Tuning a minibinder against APC10

The target was subunit 10 of the anaphase-promoting complex (APC10), from a yeast of the family Phaffomycetaceae. The complex is a ubiquitin ligase that drives cells through mitosis. The binding site consisted mostly of loops and short helices, with a mix of acidic, polar and hydrophobic side chains.

Target sequence: MPESWQDLQDNSNDIDNSEIQDEDEEVNEYKDPVEEYTEGSRQIEALGLMDIGPMGSWSVSSFKQGCGVKELREDTPLSFWQSDGPQPHHLDIHFSKRVIVSRVSIFTDYSLDESYTPSKILVLSGTGFHDLVEVMTLELDRPSGWNHAVFTEIQGNKEGLKTFLIRILVVSNHQHGKDTHLRSVKVYSPQTTHTFDTSVLGPFTSRVLLSESTIR

The starting design, a 69-residue helical minibinder, met this surface with its second and third helices.

Starting sequence: PSLEELMRKLGFDEEDRQVLRQLRRQIRRRGRWMAKFVVKYIRRRFKNRLPKSQLEELIRYFEEFARRQ

Predicted structure:
């Protein structure tokens, strides 16, 4: 209560029994992470993009046992990578050939992770560790959900980022936290078949193929 | 009581049951320290979907489960 409410002080032992506080800022501003994760990824896929992260080799700078690359790659926002080493922290995703990346999406949640939540992330690109260059900075203020580095909307990257290696570098966390959490990272590339009209897909999407002479 | 018994008692649908099983698995695999993240998530997901007494019963289950890890 930012005002001079005197009566509230008289029952100070349960003072913030205030229904008056009203509208409970945390409650109304927050969406469930599972819903936000699912909805956000579906919206991006509806743009004709596909997550190519599975085609890459993933490594992290450090990790707490049980909270490493495997947990970061699970298809859920309920698990996370937790670093266990000095700042800055990084995730590398290395592809065996050059790929075109339209967007990198990073799932974080400040209300769950507090001081483990990144506040500044750099996205770097290169052929290997020796030629990594920064291609985008994300500044995050108490984030909730997907945060996107979109490469089709910046100067010089009209078709997207062409790269072999992506580094996600966590420079700092909220509340001066030392170790970080990332709950998911997805790397999106255009689906070339998405540009075809439905007549190209007709034989394989026909109901005839799904009709039941043997439902199975 | 087991988690399955508690979920049946509280009437959770299959989607919520799968989430709760995953959260228990997170604690089992990673240990007791995980409970604080799990409990924060449970409060947030179910705060407006369960009576307060049922929410606290659910949280007590996870806290007691974590203490045994």
């Amino acid at each position: 209560m930012p005002e001079s409410w005197q009566d509230l002080q008289d029952n100070s032992n349960d003072i913030d029994n205030s229904e008056i506080q009203d509208e409970d800022e945390e409650v109304n501003e927050y969406k469930d992470p599972v819903e936000e994760y699912t909805e956000g990824s579906r919206q991006i896929e509806a743009l004709g993009l596909m997550d190519i992260g599975p085609m890459g080799s993933w490594s992290v700078s450090s990790f707490k046992q049980g909270c490493g690359v495997k947990e970061l790659r699970e298809d859920t926002p309920l698990s996370f990578w937790q670093s266990d080493g000095p700042q800055p922290h990084h995730l590398d995703i290395h592809f065996s050939k050059r790929v075109i990346v339209s967007r990198v999406s990073i799932f974080t949640d400040y209300s769950l992770d507090e001081s483990y939540t990144p506040s500044k992330i750099l996205v770097l690109s290169g052929t290997g560790f020796h030629d990594l260059v920064e291609v985008m900075t994300l500044e995050l203020d108490r984030p909730s959900g997907w945060n996107h580095a979109v490469f089709t909307e910046i100067q010089g990257n009209k078709e997207g980022l062409k790269t072999f290696l992506i580094r996600i570098l966590v420079v700092s966390n909220h509340q001066h936290g030392k170790d970080t959490h990332l709950r998911s990272v997805k790397v999106y590339s255009p689906q070339t078949t998405h540009t075809f009209d439905t007549s190209v897909l007709g034989p394989f999407t026909s109901r005839v193929l799904l009709s039941e002479s043997t439902i199975r | 009581p087991s988690l399955e018994e508690l979920m049946r008692k509280l009437g959770f649908d299959e989607e919520d049951r799968q989430v709760l099983r995953q959260l228990r698995r997170q604690i089992r695999r990673r240990g007791r320290w995980m409970a604080k993240f799990v409990v924060k998530y449970i409060r947030r997901r179910f705060k407006n979907r369960l009576p307060k007494s049922q929410l606290e019963e659910l949280i007590r289950y996870f806290e007691e489960f974590a203490r045994r890890q």

All structures and binding effects here were computed, and none was measured in an experiment. Each variant was built on the baseline, the best design up to that point, and compared with it. Mutations always refer to the binder.

The first variant was Leu23Met/Arg29Lys/Phe37Met/Lys40Leu. Leu23 had rested on the target's Leu78, Arg29 had grazed Glu71, Phe37 had lain against Tyr116 and His181, and Lys40 had engaged Ser111, Leu112 and Glu114. On this prediction, the mutations would weaken binding. The variant could not be placed reliably on the target. Losing an aromatic ring and a salt bridge may both have mattered.

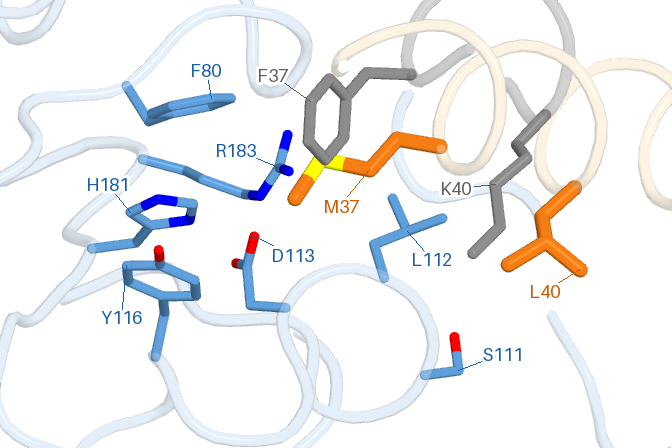
Phe37Met and Lys40Leu near the target's Leu112, Tyr116 and His181, with old side chains in gray, new ones in orange and target residues in blue. Throughout, dashed lines are the polar contacts of just the one model drawn; the text follows the consensus of the predictions, so the two can differ.

Arg45Tyr/Lys47Arg replaced an arginine paired with the target's Asp32 and a lysine resting on Val27. The baseline was predicted to remain the better binder. No dependable binding mode emerged, and the two mutations' effects could not be separated.

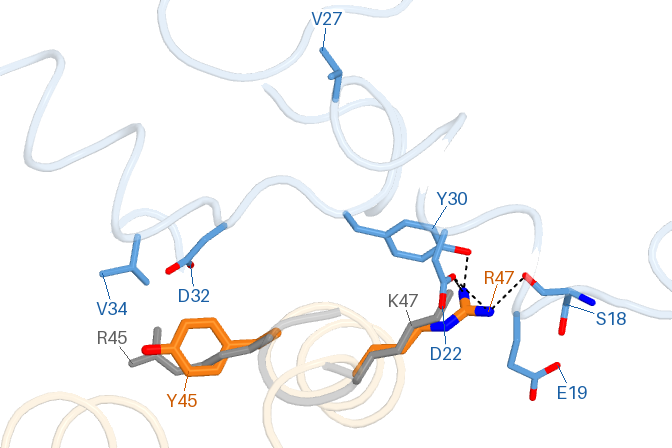
Arg45Tyr and Lys47Arg with the target's Val27, Asp32 and Val34.

In Gln26His/Arg29Tyr/Arg30Trp/Lys47Ile, Gln26 had touched the target's Ser79, Arg29 had brushed Glu71 and Lys47 had met Val27. Arg30 had hydrogen-bonded to the Gly66 backbone and leaned on Cys67, Glu71 and Ser79. Predicted affinity sank far below the baseline, with no trustworthy placement. Three new rings on one helix may have crowded the interface.

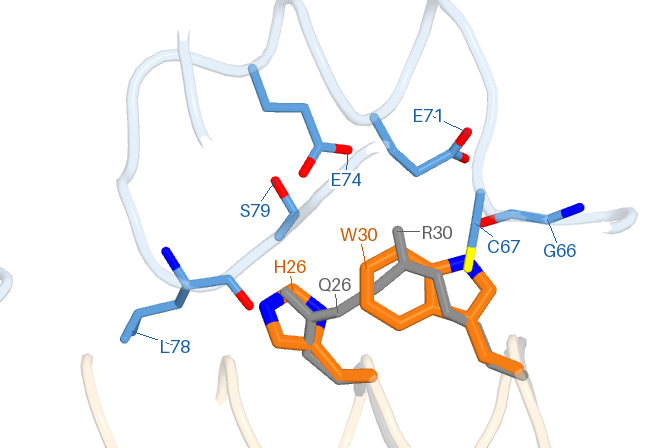
Arg30Trp and Gln26His, laid onto the earlier design's pose, near the target's Gly66, Glu71 and Ser79.

Arg45Trp altered only the arginine that formed a salt bridge with the target's Asp32. For this binder, it was predicted to hinder binding severely. The complex became uncertain, perhaps because the bulky indole could not settle where a flexible side chain had been.

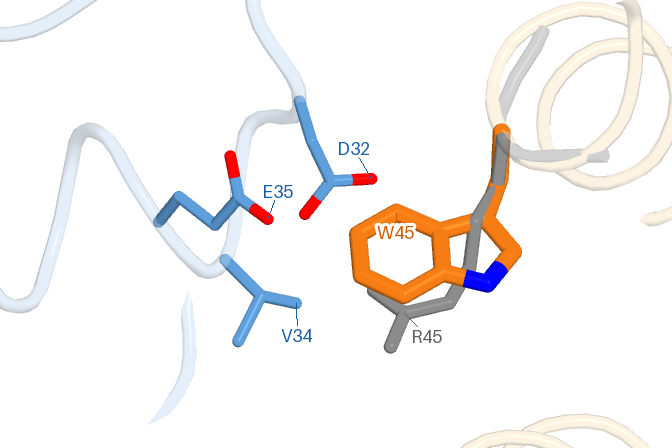
Arg45Trp, laid onto the earlier design's pose, beside the target's Asp32, Val34 and Glu35.

Arg29Phe/Arg45Asp changed the arginine skimming the target's Glu71 and the one paired with Asp32. The variant was expected to fall far short of the baseline in binding. It found no convincing position. An aspartate facing Asp32 would plausibly be repelled, though Phe29 may have contributed.

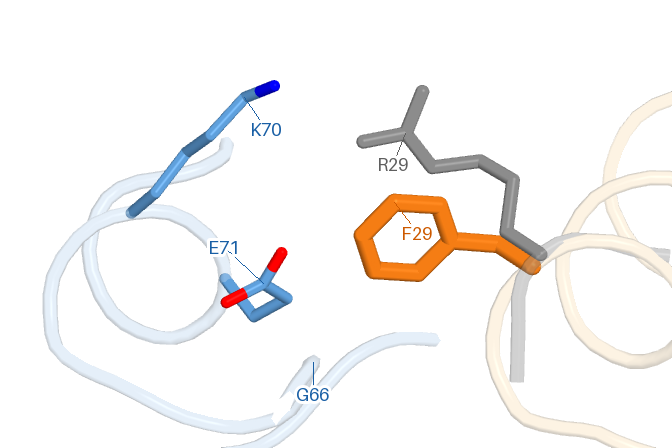
Arg29Phe, laid onto the earlier design's pose, near the target's Gly66, Lys70 and Glu71.

Phe37Pro/Tyr41His/Arg44Lys/Lys47Arg ran along the third helix. Phe37 had contacted the target's Tyr116 and His181, and Tyr41 had hydrogen-bonded to Asp32 amid Pro33, Leu78 and Leu112. Arg44 had reached Tyr30, Asp109, Ser111 and Leu112, and Lys47 had touched Val27. Set against the baseline, computed binding was far inferior, and the docking was unreliable. Proline, which disrupts helices, was the most obvious suspect.

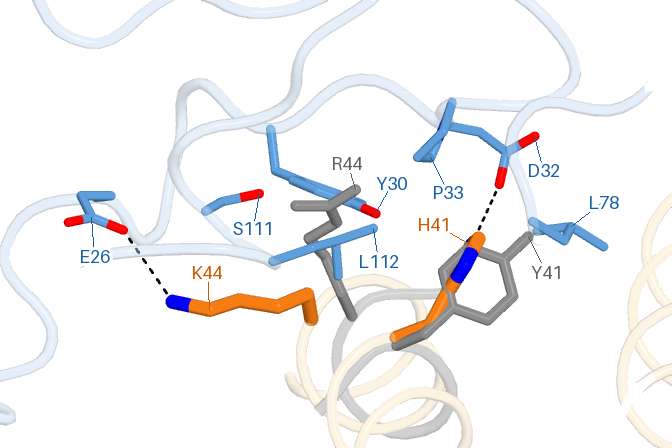
Tyr41His and Arg44Lys among the target's Tyr30, Asp32, Pro33 and Leu112.

Tyr41Phe/Asn48Arg removed the hydroxyl that bonded to the target's Asp32 and replaced a loop asparagine that grazed Val27. On this prediction, binding would be much stronger, and the variant became the baseline. Phe41 kept Pro33, Leu78 and Leu112 as neighbors and added Val34 and Pro77, while Arg48 made no lasting contact. A plain ring probably suited this hydrophobic patch better than one with a polar tip, although the mutations came as a pair.

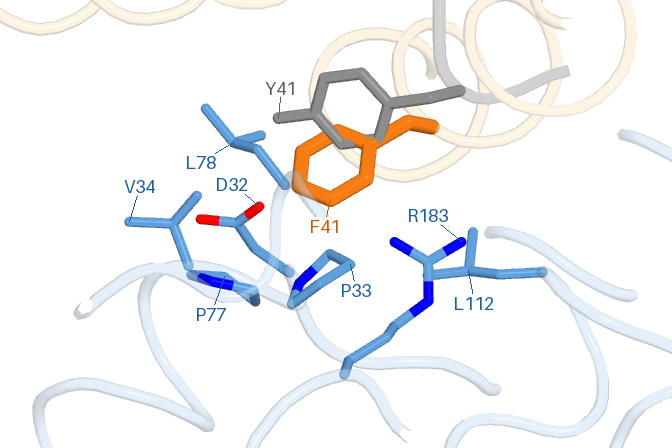
Tyr41Phe among the target's Asp32, Pro33, Val34, Pro77, Leu78 and Leu112.

Lys52Glu reversed a charge on the fourth helix, where the lysine had no regular partner on the target. Predicted affinity stayed about level with the baseline, which was kept. The glutamate found no partner either, which likely explained the indifference.

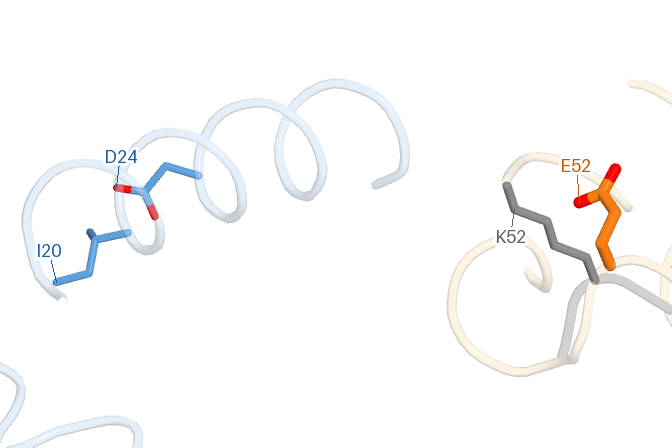
Lys52Glu with the target's Ile20 and Asp24.

Next came Leu23Asn/Lys40Gly/Arg44Val/Glu63Asn. Leu23 had sat on the target's Leu78, Lys40 had paired with Glu114, and Arg44 had held a polar network including Glu36, Asp109, Ser111 and Ser144. Glu63 had no steady contact. The set was predicted to hinder binding badly. The binder shifted, Asn23 and Gly40 only brushed the surface, and Val44 made no polar bonds. New salt bridges from the binder's Arg49 to the target's Asp32 and Glu35 apparently could not compensate.

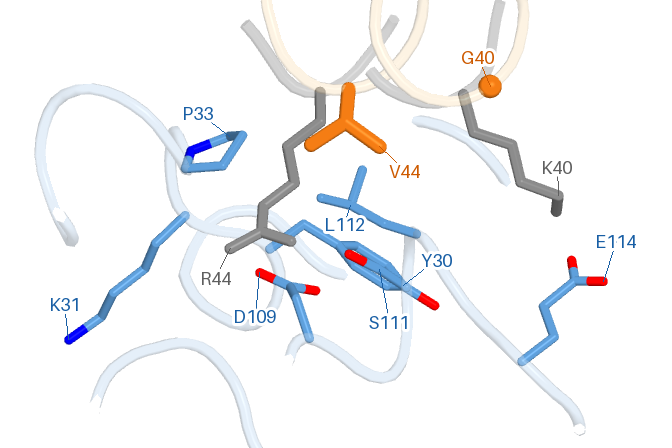
Arg44Val and Lys40Gly near the target's Asp109, Ser111, Leu112 and Glu114.

In Gln26Ser/Trp33Gln/Phe41Trp/Arg48Trp, Gln26 had skimmed the target's Glu74, Leu78 and Ser79, and Trp33 had covered Lys64, Cys67 and Phe80. Phe41 had occupied the patch between Pro33 and Leu78, while Arg48 had been free. The variant was expected to bind far less well than the baseline. No credible complex resulted. Stripping away the ring at 33 or overfilling the patch at 41 could each have been responsible.

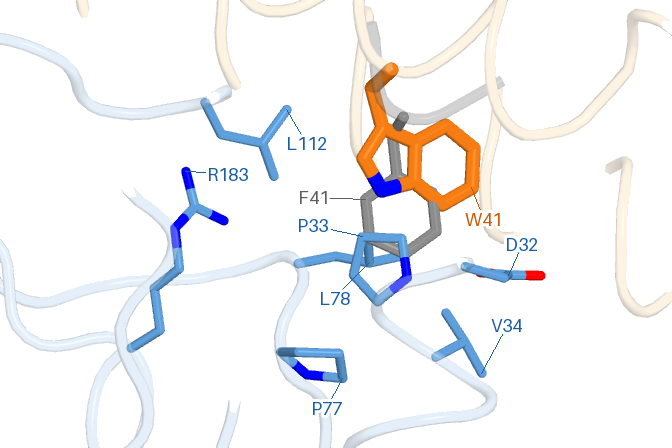
Phe41Trp among the target's Pro33, Val34, Pro77, Leu78 and Leu112.

Phe41Tyr/Arg67Ile put the hydroxyl back on the ring in that patch and changed an arginine with no steady target contact. Its modelled binding was inferior to the baseline's. Tyr41 regained the hydrogen bond to the target's Asp32 but lost Val34 and Pro77. The binder moved, and its Arg44 let go of the target's Glu36 and Ser144. Since Arg48 was still present and Ile67 stayed clear of the target, this strengthened the case that Phe41 had driven the earlier gain.

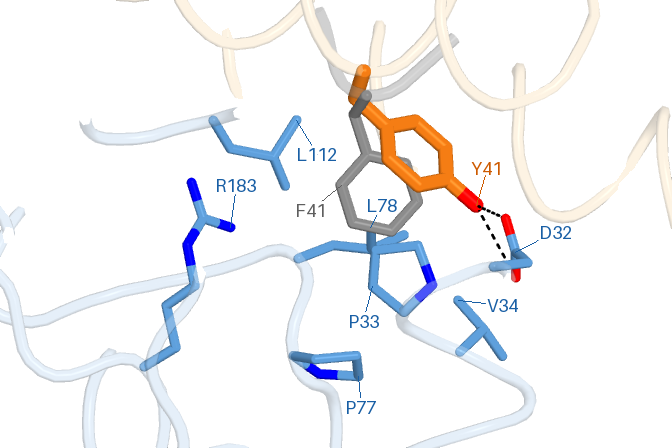
Phe41Tyr with the target's Asp32, Pro33, Val34 and Pro77.

Arg45Tyr was then tried alone, replacing an arginine that lay on the target's Asp32 and Val34 and formed a salt bridge with the former. On this prediction, it would make binding much stronger, and it was carried forward. Tyr45 lay against the same residues without the salt bridge. The binder resettled, bringing its Lys47 and Arg48 onto the target's Tyr30, to which Arg44 added a backbone hydrogen bond. The gain probably came from this new seating. The same mutation had fared poorly alongside Lys47Arg and Tyr41, so its value seemed to depend on context.

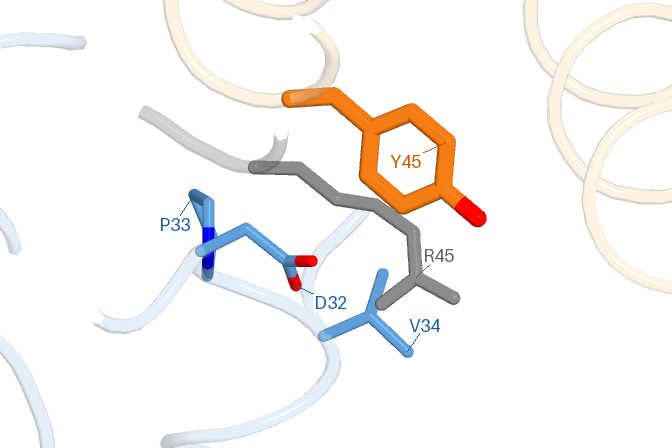
Arg45Tyr beside the target's Asp32, Pro33 and Val34.

In Gln26Asn/Arg30Ala/Arg44Lys/Lys52Arg, Gln26 had only light contacts, and Arg30 had bonded to the target's Gly66 and Glu71. Arg44 had held its polar network, and Lys52 had no partner. The variant was predicted to outperform the baseline, and took its place. Asn26 hydrogen-bonded to the backbone of the target's Leu78, Ala30 sat against Gly66, and the binder's Arg29 now paired with Glu71 and Glu74. Lys44 kept Tyr30, Asp109 and Ser111 but lost Glu36 and Ser144, and Arg52 stayed unengaged. Shorter side chains may have let the second helix fit better, but no single mutation could be credited.

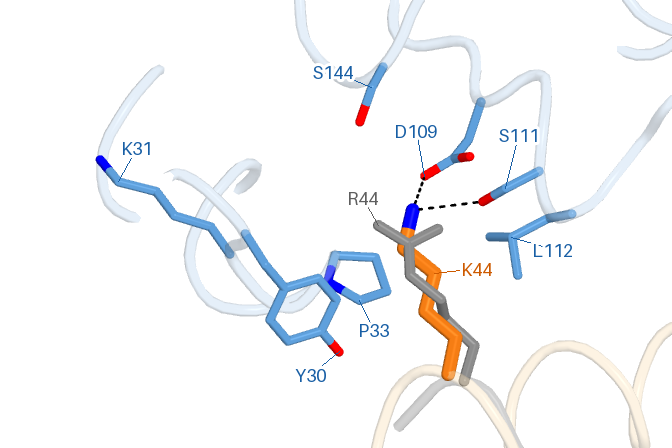
Arg44Lys among the target's Tyr30, Asp109, Ser111 and Leu112.

Arg48His changed a loop residue that now leaned on the target's Tyr30. Predicted affinity remained about level, so the baseline stood. Histidine leaned on the same ring, suggesting that this contact did not need arginine's charge.

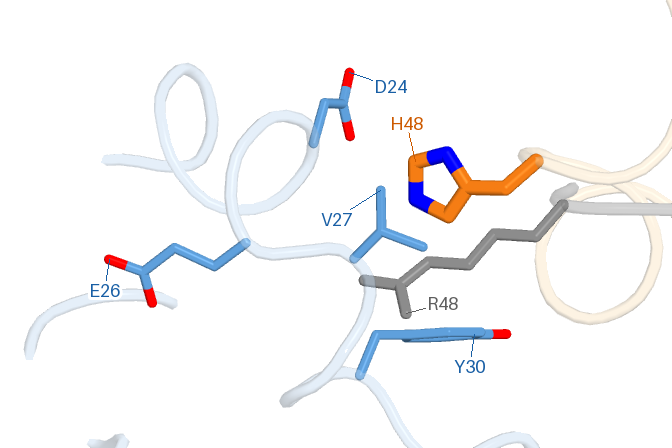
Arg48His near the target's Glu26, Val27 and Tyr30.

In Glu15Arg/Asn26Leu/Arg43Gln/Lys47Ala, Glu15 had grazed the target's Val34, Asn26 had bonded to the Leu78 backbone, Arg43 had been free, and Lys47 had brushed Asp22 and Glu26. The set was predicted to be roughly binding-neutral and was not adopted. Arg15 paired with the target's Asp32 while Arg49 lost that pairing, and Leu26 traded the hydrogen bond for packing against Leu78 and Ser79. Gln43 and Ala47 had no steady partners. Gains and losses may have cancelled.

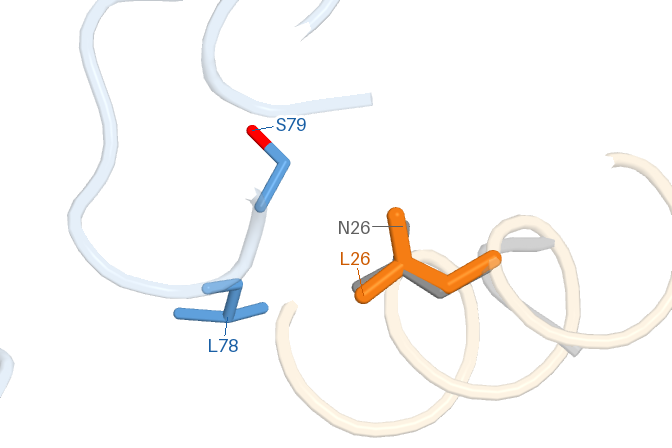
Asn26Leu beside the target's Leu78 and Ser79.

Lys40Glu reversed the charge of a lysine that lay across the target's Leu112 and paired with Glu114. The variant was expected to fall far short of the baseline in binding. Glu40 held no contact, the binder shifted, and its Leu23 and Arg29 came away from the target's Leu78 and Glu71. Repulsion from Glu114 probably added to the cost of the lost salt bridge.

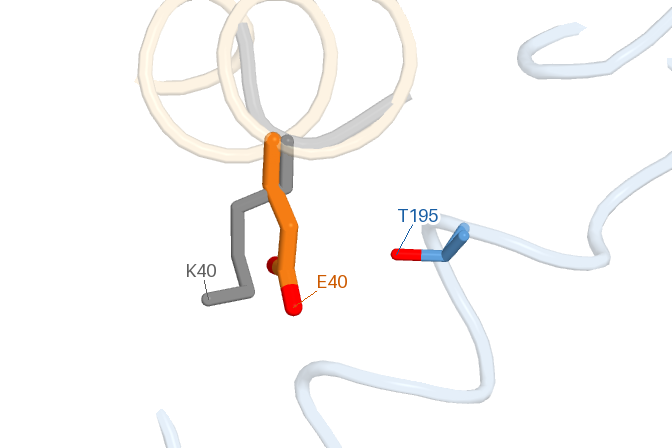
Lys40Glu, with the old binder laid onto the new pose and the target's Thr195 drawn.

Arg49Lys swapped a loop arginine that formed a salt bridge with the target's Asp32. Its computed binding was practically indistinguishable from that of the baseline, which was retained. Lys49 only grazed Asp32, so this salt bridge probably contributed little.

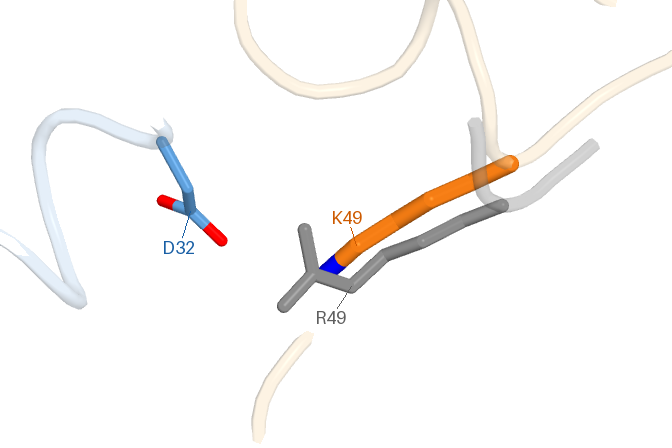
Arg49Lys beside the target's Asp32.

The best design overall carried Gln26Asn/Arg30Ala/Tyr41Phe/Arg44Lys/Arg45Tyr/Asn48Arg/Lys52Arg. It was predicted to bind far better than the start, with a confidently modelled interface.

Final sequence: PSLEELMRKLGFDEEDRQVLRQLRRNIRRAGRWMAKFVVKFIRKYFKRRLPRSQLEELIRYFEEFARRQ

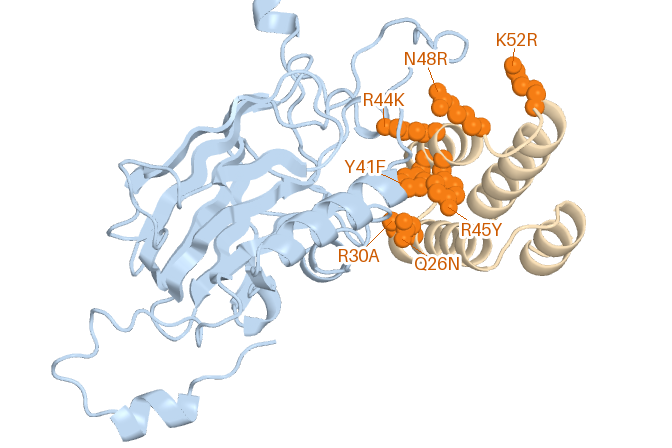
The whole final complex, with the target in pale blue, the binder in pale orange and side chains that differ from the start as orange spheres.

For this target, the predictions favored a hydrophobic stripe on the third helix flanked by positive charges. Binder position 41 did best as phenylalanine, among the target's Pro33, Val34, Leu78 and Leu112. With that in place, tyrosine at 45 suited Asp32 and Val34. The binder's Trp33, Met34 and Phe37 covered the target's Phe80, and Val19 and Leu23 covered Leu78, though none was tested alone. Position 40 favored lysine opposite the target's Glu114, and 44 worked as lysine or arginine reaching Asp109 and Ser111.

On the second helix, the preferred combination had a small residue at 30 against the target's Gly66, Arg29 facing Glu71 and Glu74, and asparagine or possibly leucine at 26. Positions 48, 49 and 52 tolerated some substitution. The predictions argued against glutamate at 40 and, on the starting design, tryptophan at 45. Less directly, they also discouraged a hydroxyl at 41, aspartate at 45, proline in the third helix and a cluster of large rings on the second.